# A helical minibinder against a Sporomusaceae tetratricopeptide repeat protein

The starting design was a 76-residue minibinder that laid its first and third helices against a helical surface of a tetratricopeptide repeat-containing protein from Sporomusaceae. All structures and binding effects described here were computed, and experiments would be needed to confirm them.

Target sequence: MLTQEEYQQWIADVRENHFPLSEIIVADMNNWRHRSILARALFRVRKYAPAIELFKSIIDVEVNTEEKDCFTLSEVEDKVWCLTELAMCLWKVTRKRKEALSYCREALLFIDRYPNQFNFMDKCEVWSEIQDFIFFTSKKKIRKGKK

Starting binder: NERLIRLFFDFFRAARDYARQVRASPDLGRDAGAIQARYDDMIRNFQLLLAEIARLGLTFDEGFEIKKRFIFPALN

Co-folded model of the target and the binder:
Amino acid sequence: MLTQEEYQQWIADVRENHFPLSEIIVADMNNWRHRSILARALFRVRKYAPAIELFKSIIDVEVNTEEKDCFTLSEVEDKVWCLTELAMCLWKVTRKRKEALSYCREALLFIDRYPNQFNFMDKCEVWSEIQDFIFFTSKKKIRKGKK
Amino acid sequence: NERLIRLFFDFFRAARDYARQVRASPDLGRDAGAIQARYDDMIRNFQLLLAEIARLGLTFDEGFEIKKRFIFPALN
């Protein structure tokens, strides 16, 4: 499904939108940690459909909790943010709230499953974003003319 | 439980805002006032949350479980 040509075009799209992105840290489309960085950059430049494709290629990957690697986020943290931002992208593109919330639910369950992979402040940040998303997307429209 | 849940929301949001302020402030001397304000707001909200947990006769973990039980149905 994902081709090298599409992947390279998405790197170019991010850079053309003036988002600072080192090509080294996203060069390997077969490395899910690289795909995560590119997906999050695409989200920041409002390229939601490509971001969704990359996030969906990541969310089923089994995390490694035993070894630290060279990335800023641990694998658990990275996956939790991928799930959270996938939900946000899906809302932006499809308005399918229930599907988006299912990924938010999975993110919160992941935090509970790996309690030693999150410091308390990072946990608060993820929870805060999901709580705001739930309320932002759940607002009911007030209908005029009702008694 | 409504006050307890609101205080969890308020504290988590204040903690996020503090963390973001620190990350956005590479010159800590210049931004010290803003960092202190966010820290004080976070601590104030944490103390309100702890007082409500204690008033209800709960541990912190028991209070957090109540918040989770409120939130997880909203995710379906």
């Amino acid at each position: 499904m994902l081709t090298q040509e599409e992947y390279q075009q998405w790197i170019a799209d991010v850079r053309e939108n003036h988002f600072p992105l080192s090509e080294i840290i996203v060069a390997d489309m077969n490395n899910w940690r690289h795909r995560s960085i590119l997906a999050r950059a695409l989200f920041r430049v409002r390229k939601y459909a490509p971001a969704i494709e990359l996030f969906k290629s990541i969310i089923d990957v089994e995390v490694n909790t035993e070894e630290k690697d060279c990335f800023t986020l641990s694998e658990v943290e990275d996956k939790v943010w991928c799930l959270t931002e996938l939900a946000m992208c899906l809302w932006k593109v499809t308005r399918k709230r229930k599907e988006a919330l299912s990924y938010c639910r999975e993110a919160l369950l992941f935090i509970d499953r790996y309690p030693n992979q999150f410091n308390f402040m990072d946990k608060c940040e993820v929870w805060s974003e999901i709580q705001d998303f739930i309320f932002f997307t759940s607002k009911k429209k007030i209908r005029k003319g009702k008694k | 439980n409504e006050r307890l849940i609101r205080l969890f929301f308020d504290f988590f949001r204040a903690a996020r805002d503090y963390a973001r302020q620190v990350r956005a402030s590479p010159d800590l001397g210049r931004d010290a006032g803003a960092i202190q304000a966010r820290y004080d707001d976070m601590i104030r909200n944490f103390q309100l949350l702890l007082a409500e947990i204690a008033r209800l006769g709960l541990t912190f973990d028991e209070g957090f479980e109540i918040k989770k039980r409120f939130i997880f149905p909203a995710l379906n």

On binder helix 1, F9, F11 and F12 covered target F120, C124, W127, Q131 and F135, while R13, R16, R20 and R23 formed salt bridges along the target's acidic stripe of E125, E129 and D132. Helix 2 set M42 against target M121. On helix 3, F64, K67, K68 and I71 surrounded target W127, and F72 and L75 lay on a largely hydrophobic patch around target R105.

Each variant was made from the running best and compared with it. All mutations were in the binder.

## Variant 1

F64Y, K68H and L75F greatly reduced predicted binding. No reliable pose emerged, so the cause was uncertain. Histidine, being shorter and mostly neutral, may have failed to replace the salt bridge from K68 to target D112, while phenylalanine added bulk where L75 had met target L101, R105 and I134.

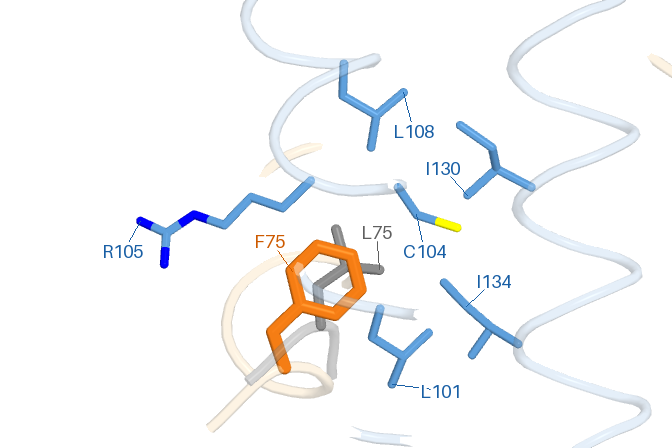
L75F, with the old side chain in gray, the new one in orange and target residues, including L101, R105 and I134, in blue. The close-ups each come from a single predicted structure, whose polar contacts are dashed; the text counts only contacts that most of the models share.

## Variant 2

With R23H and K67I, predicted binding fell sharply, and the binder could not be placed with confidence. R23 had paired with target E125, and K67 had hydrogen-bonded to target Q131. Histidine is a poor salt-bridge partner, and isoleucine has no side-chain donor.

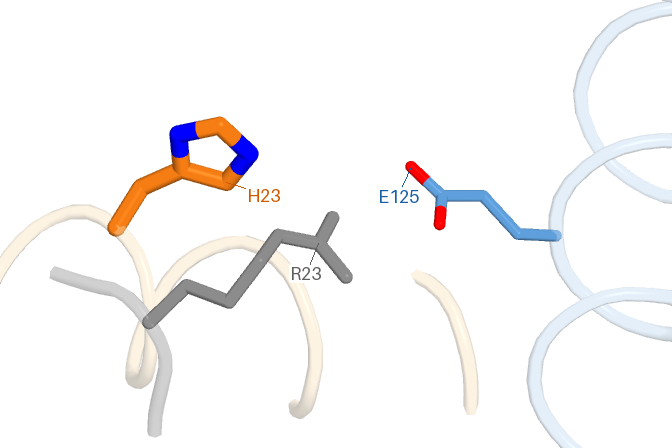
R23H beside target E125, with the variant laid onto the earlier pose.

## Variant 3

R13G, K68R and L75M improved predicted binding. Glycine gave up a salt bridge to target D132 and only grazed S128. R68 kept lysine's pairing with target D112 and its contact with W127, a ring that suits arginine's flat guanidinium group. The flexible M75 retained leucine's partners and added target C104, L108 and a backbone hydrogen bond to R105. The gain could not be assigned to one mutation, and all three passed into the new running best.

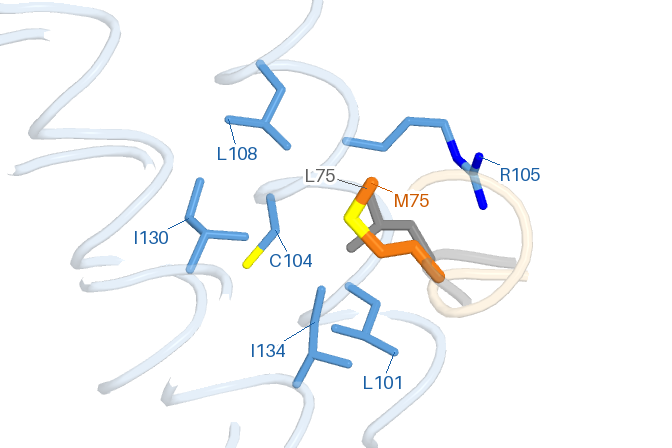
L75M among target L101, C104, R105, L108 and I134.

## Variant 4

Combining F9A, F72Y and M75L reduced predicted binding by a wide margin. Alanine barely reached target Q131, where the F9 ring had rested, and L75 lost methionine's contact with target L108 and the backbone bond to R105. Y72 added a hydrogen bond to target D112, but that did not rescue the combination.

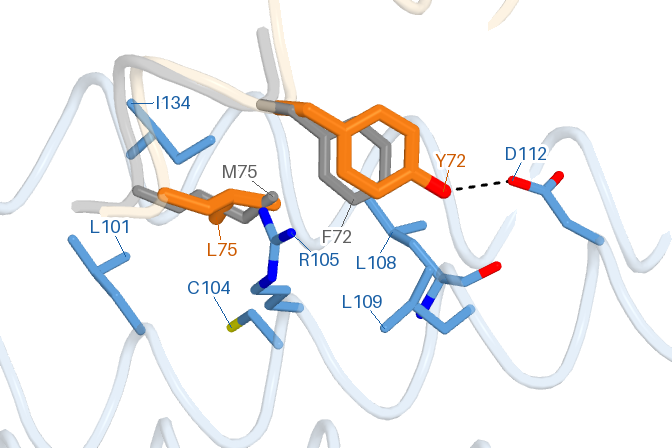
M75L and F72Y near target R105, L108, D112 and I134.

## Variant 5

Predicted binding improved with K67M and M75L, and this variant became the running best. M67 stayed on target W127 without lysine's hydrogen bond to Q131, while L75 touched only target R105 and I134. Elsewhere, binder F11, F12 and R68 gained packing against target C124, S128 and D112, respectively, although R20 lost its bridge to target E125. An uncharged chain may have suited the tryptophan better, but K67M was not tested alone.

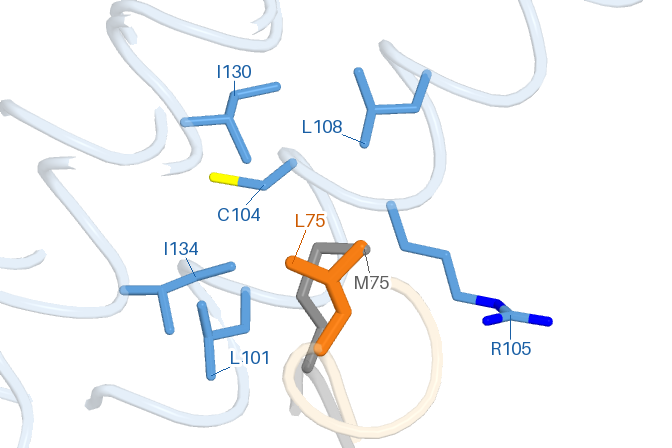
M75L among target L101, C104, R105, L108 and I134.

## Variant 6

R20Y with R68K reduced predicted binding. Tyrosine replaced a salt bridge to target E129 with a hydrogen bond, removing a positive charge opposite the acidic stripe. K68 still paired with target D112 but no longer packed against it. Either loss could have mattered.

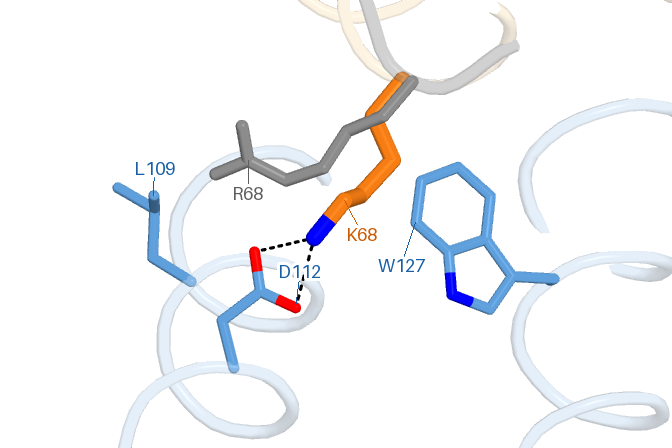
R68K beside target L109, D112 and W127.

## Variant 7

Y18V, F64D and L75Y left predicted binding greatly reduced, with no dependable pose. Y18 had only brushed target M121, so the likelier causes were a carboxylate replacing the ring against target W127 and a bulky tyrosine replacing the leucine beside target I134.

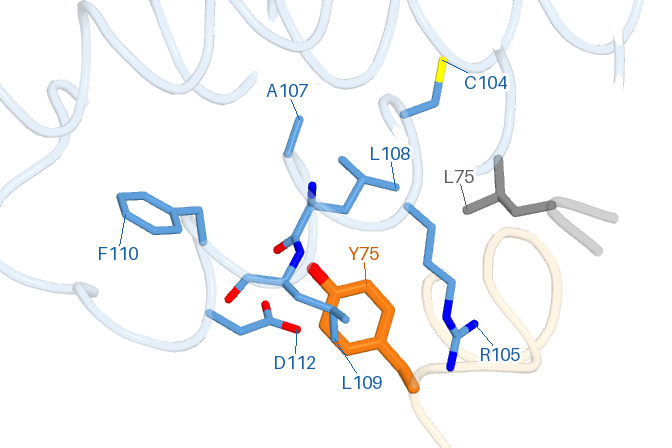
L75Y near target C104, R105 and L108, with the variant laid onto the earlier pose.

## Variant 8

A large reduction in predicted binding followed A19P, I71V and F72Y. V71 still touched target W127, and Y72 again hydrogen-bonded to target D112, while binder R68 lost its packing there. Position 19 switched from target E125 to M121. Proline lacks the backbone NH that a helix uses for hydrogen bonding, so it may have strained helix 1.

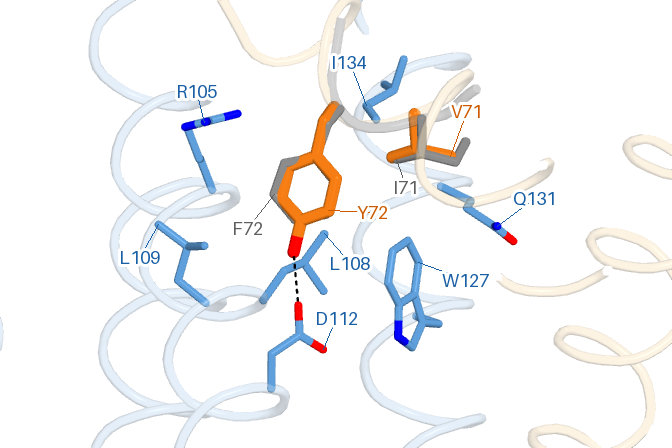
F72Y and I71V near target R105, L109, D112 and W127.

## Variant 9

F9M and G13R strongly reduced predicted binding. Methionine kept the contact with target Q131 but exchanged G145 for F135. R13 restored the original salt bridge to target D132, while binder R68 lost packing against target D112. The recovered charge pair thus did not make a better design.

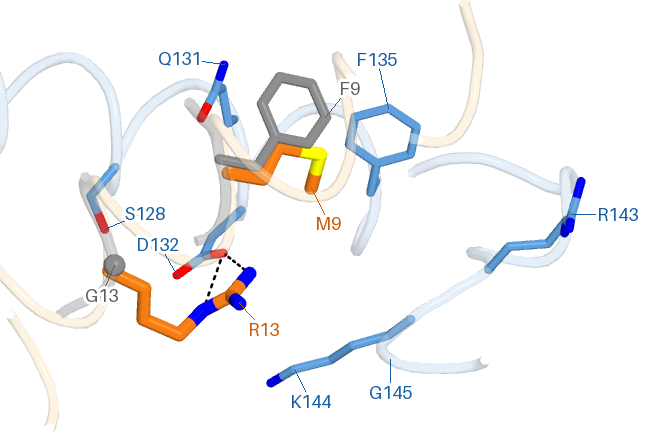
F9M and G13R near target Q131, D132, F135 and G145.

## Variant 10

Predicted binding was reduced by N1M and G13R. Position 1 had no lasting target contact before or after, which pointed to G13R as the likely cause, even though arginine again bridged to target D132. The contacts did not explain the loss. One possibility was crowding of like charges, since binder R16 already engaged that aspartate.

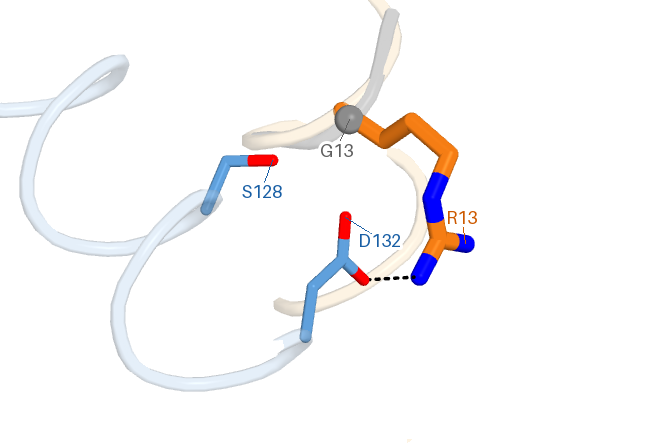
G13R beside target S128 and D132.

## Variant 11

Together, F9I and F64L greatly reduced predicted binding. I9 touched target F135 instead of Q131 and G145, and L64 lost steady contact with target W127. Both replacements were hydrophobic, suggesting that at least one site needed the reach or flat face of an aromatic ring.

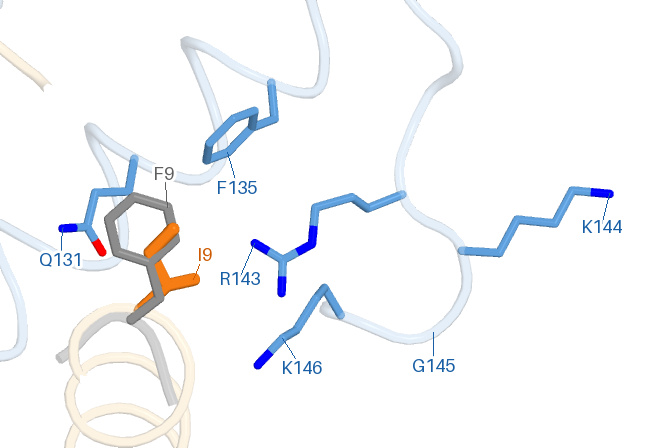
F9I near target Q131, F135 and G145.

## Variant 12

With F9M, A19P and M67F, predicted binding dropped steeply. M9 traded target G145 for F135 and gained a backbone hydrogen bond to Q131, while F67 remained on target W127. P19 again shifted from target E125 to M121, which binder M42 ceased to touch. Helix strain or loss of the F9 ring may have outweighed the new contacts.

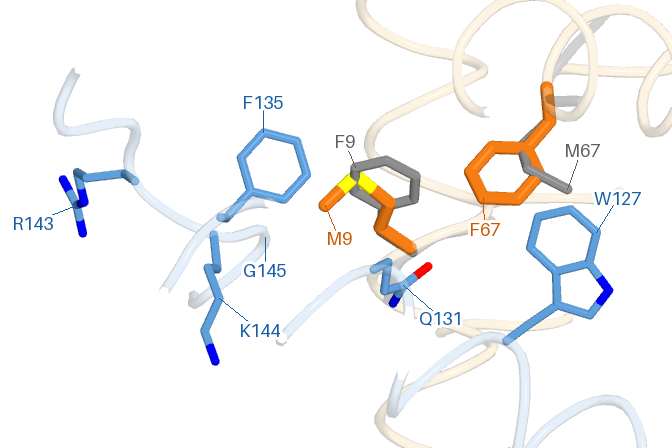
F9M and M67F near target W127, Q131 and F135.

## Variant 13

F12D, R16N and A19Y reduced predicted binding, and the binder adopted a different pose. F12 had lain across target C124, W127, S128 and Q131, and R16 had bridged to target E129 and D132. Neither replacement held a steady contact. Position 19 left target E125 for L108, D112 and W127, hydrogen-bonding to the last, so helix 1 now reached a surface previously held by helix 3.

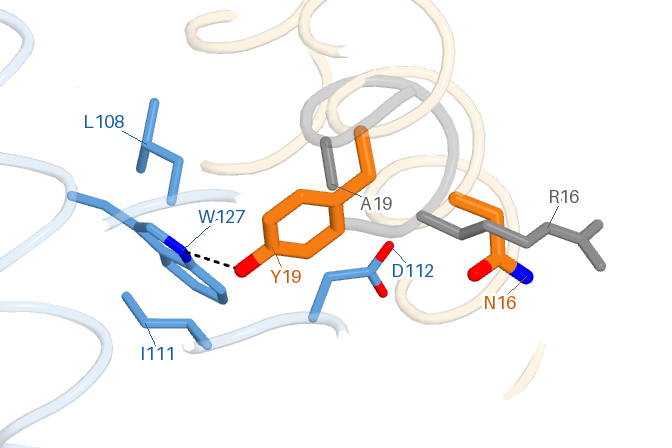
R16N and A19Y with target L108, D112 and W127, the old binder laid onto the new pose.

## Variant 14

R6K, F9M and R16A produced a large reduction in predicted binding. K6 lost arginine's contacts with G145 and K146 in the target's tail, and M9 also let go of G145. A16 still touched target E125 but could not supply the hydrogen bond to S128 or the salt bridges to E129 and D132, plausibly a major cost.

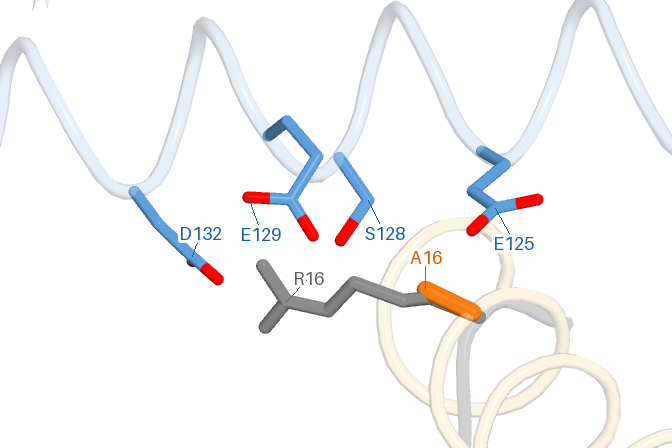
R16A facing target E125, S128, E129 and D132.

## Variant 15

Predicted binding declined with F9I, G13R and R68K. I9 exchanged target G145 for F135 and added a backbone hydrogen bond to Q131, R13 bridged to target D132, and K68 kept arginine's contacts with target D112 and W127. These contacts offered no clear explanation, although each mutation had appeared in an earlier losing variant.

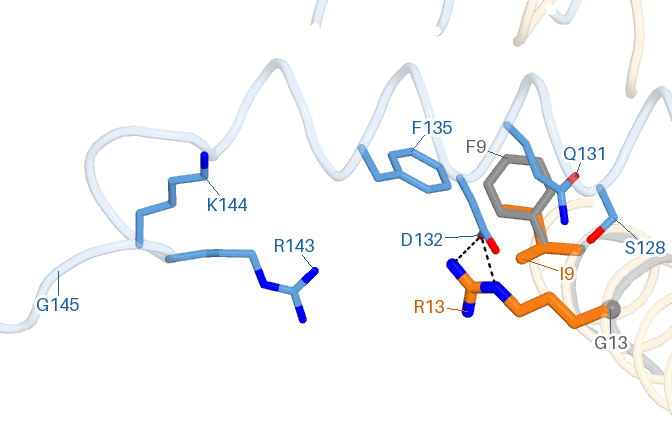
F9I and G13R near target Q131, D132 and F135.

## Variant 16

G13D, R16I and F72L sharply reduced predicted binding and left the pose uncertain. Adding a negative charge while removing R16 probably made helix 1 a poor match for the acidic stripe. Leucine also offered less surface than the ring that had covered target R105, L108 and L109.

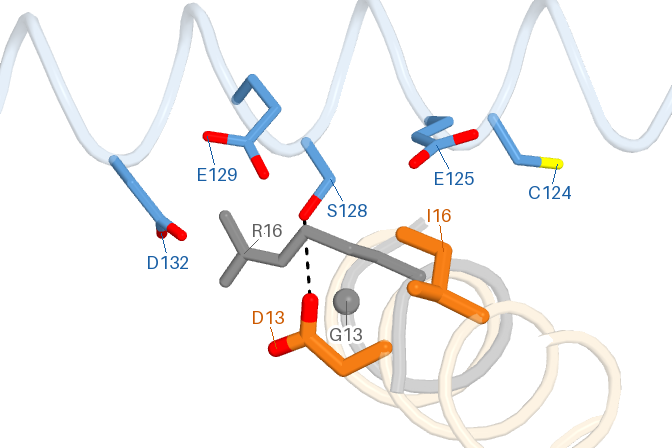
R16I and G13D with target E125, S128, E129 and D132.

## Variant 17

With A74L and L75R, predicted binding was greatly reduced, and no trustworthy placement was found. Both original residues had rested on target I134. Leucine may have crowded that spot, and arginine would have brought a positive charge into a hydrophobic patch beside target R105.

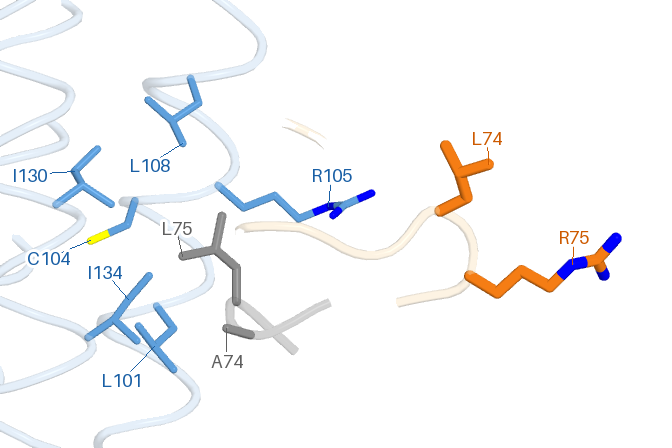
L75R and A74L near target L101, R105 and I134, with the variant laid onto the earlier pose.

## The final design and what the target wants

The best design overall was variant 5, which differed from the start by R13G, K67M and K68R, position 75 having returned to leucine. Its predicted binding was greatly improved over the start, and its interface was modelled with confidence.

Final binder: NERLIRLFFDFFGAARDYARQVRASPDLGRDAGAIQARYDDMIRNFQLLLAEIARLGLTFDEGFEIMRRFIFPALN

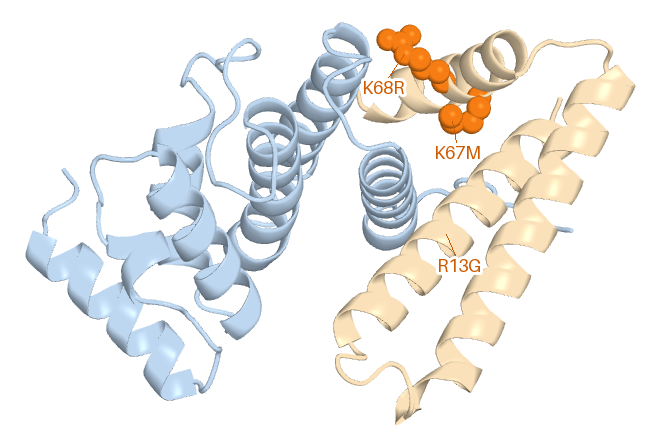
The final complex, with the target in pale blue, the binder in pale orange and side chains that differ from the start as orange spheres.

On binder helix 1, the predictions favored phenylalanines at 9 and 12 against the target surface around Q131, and arginines at 16, 20 and 23 facing the acidic stripe. At 13 they favored glycine, despite the salt bridge available to arginine. On helix 3, they favored enclosing target W127 with F64, M67, I71 and R68, the last also pairing with target D112. Binder F72 and a leucine or methionine at 75 suited the neighboring hydrophobic patch.

The predictions disfavored variants that put proline in helix 1, removed the interface phenylalanines, stripped the charge from 16, 20 or 23, or placed an aromatic or arginine residue at 75. Because mutations always came in groups, these preferences were inferences from combinations. An added hydrogen bond or salt bridge was not in itself a reliable sign of improved predicted binding.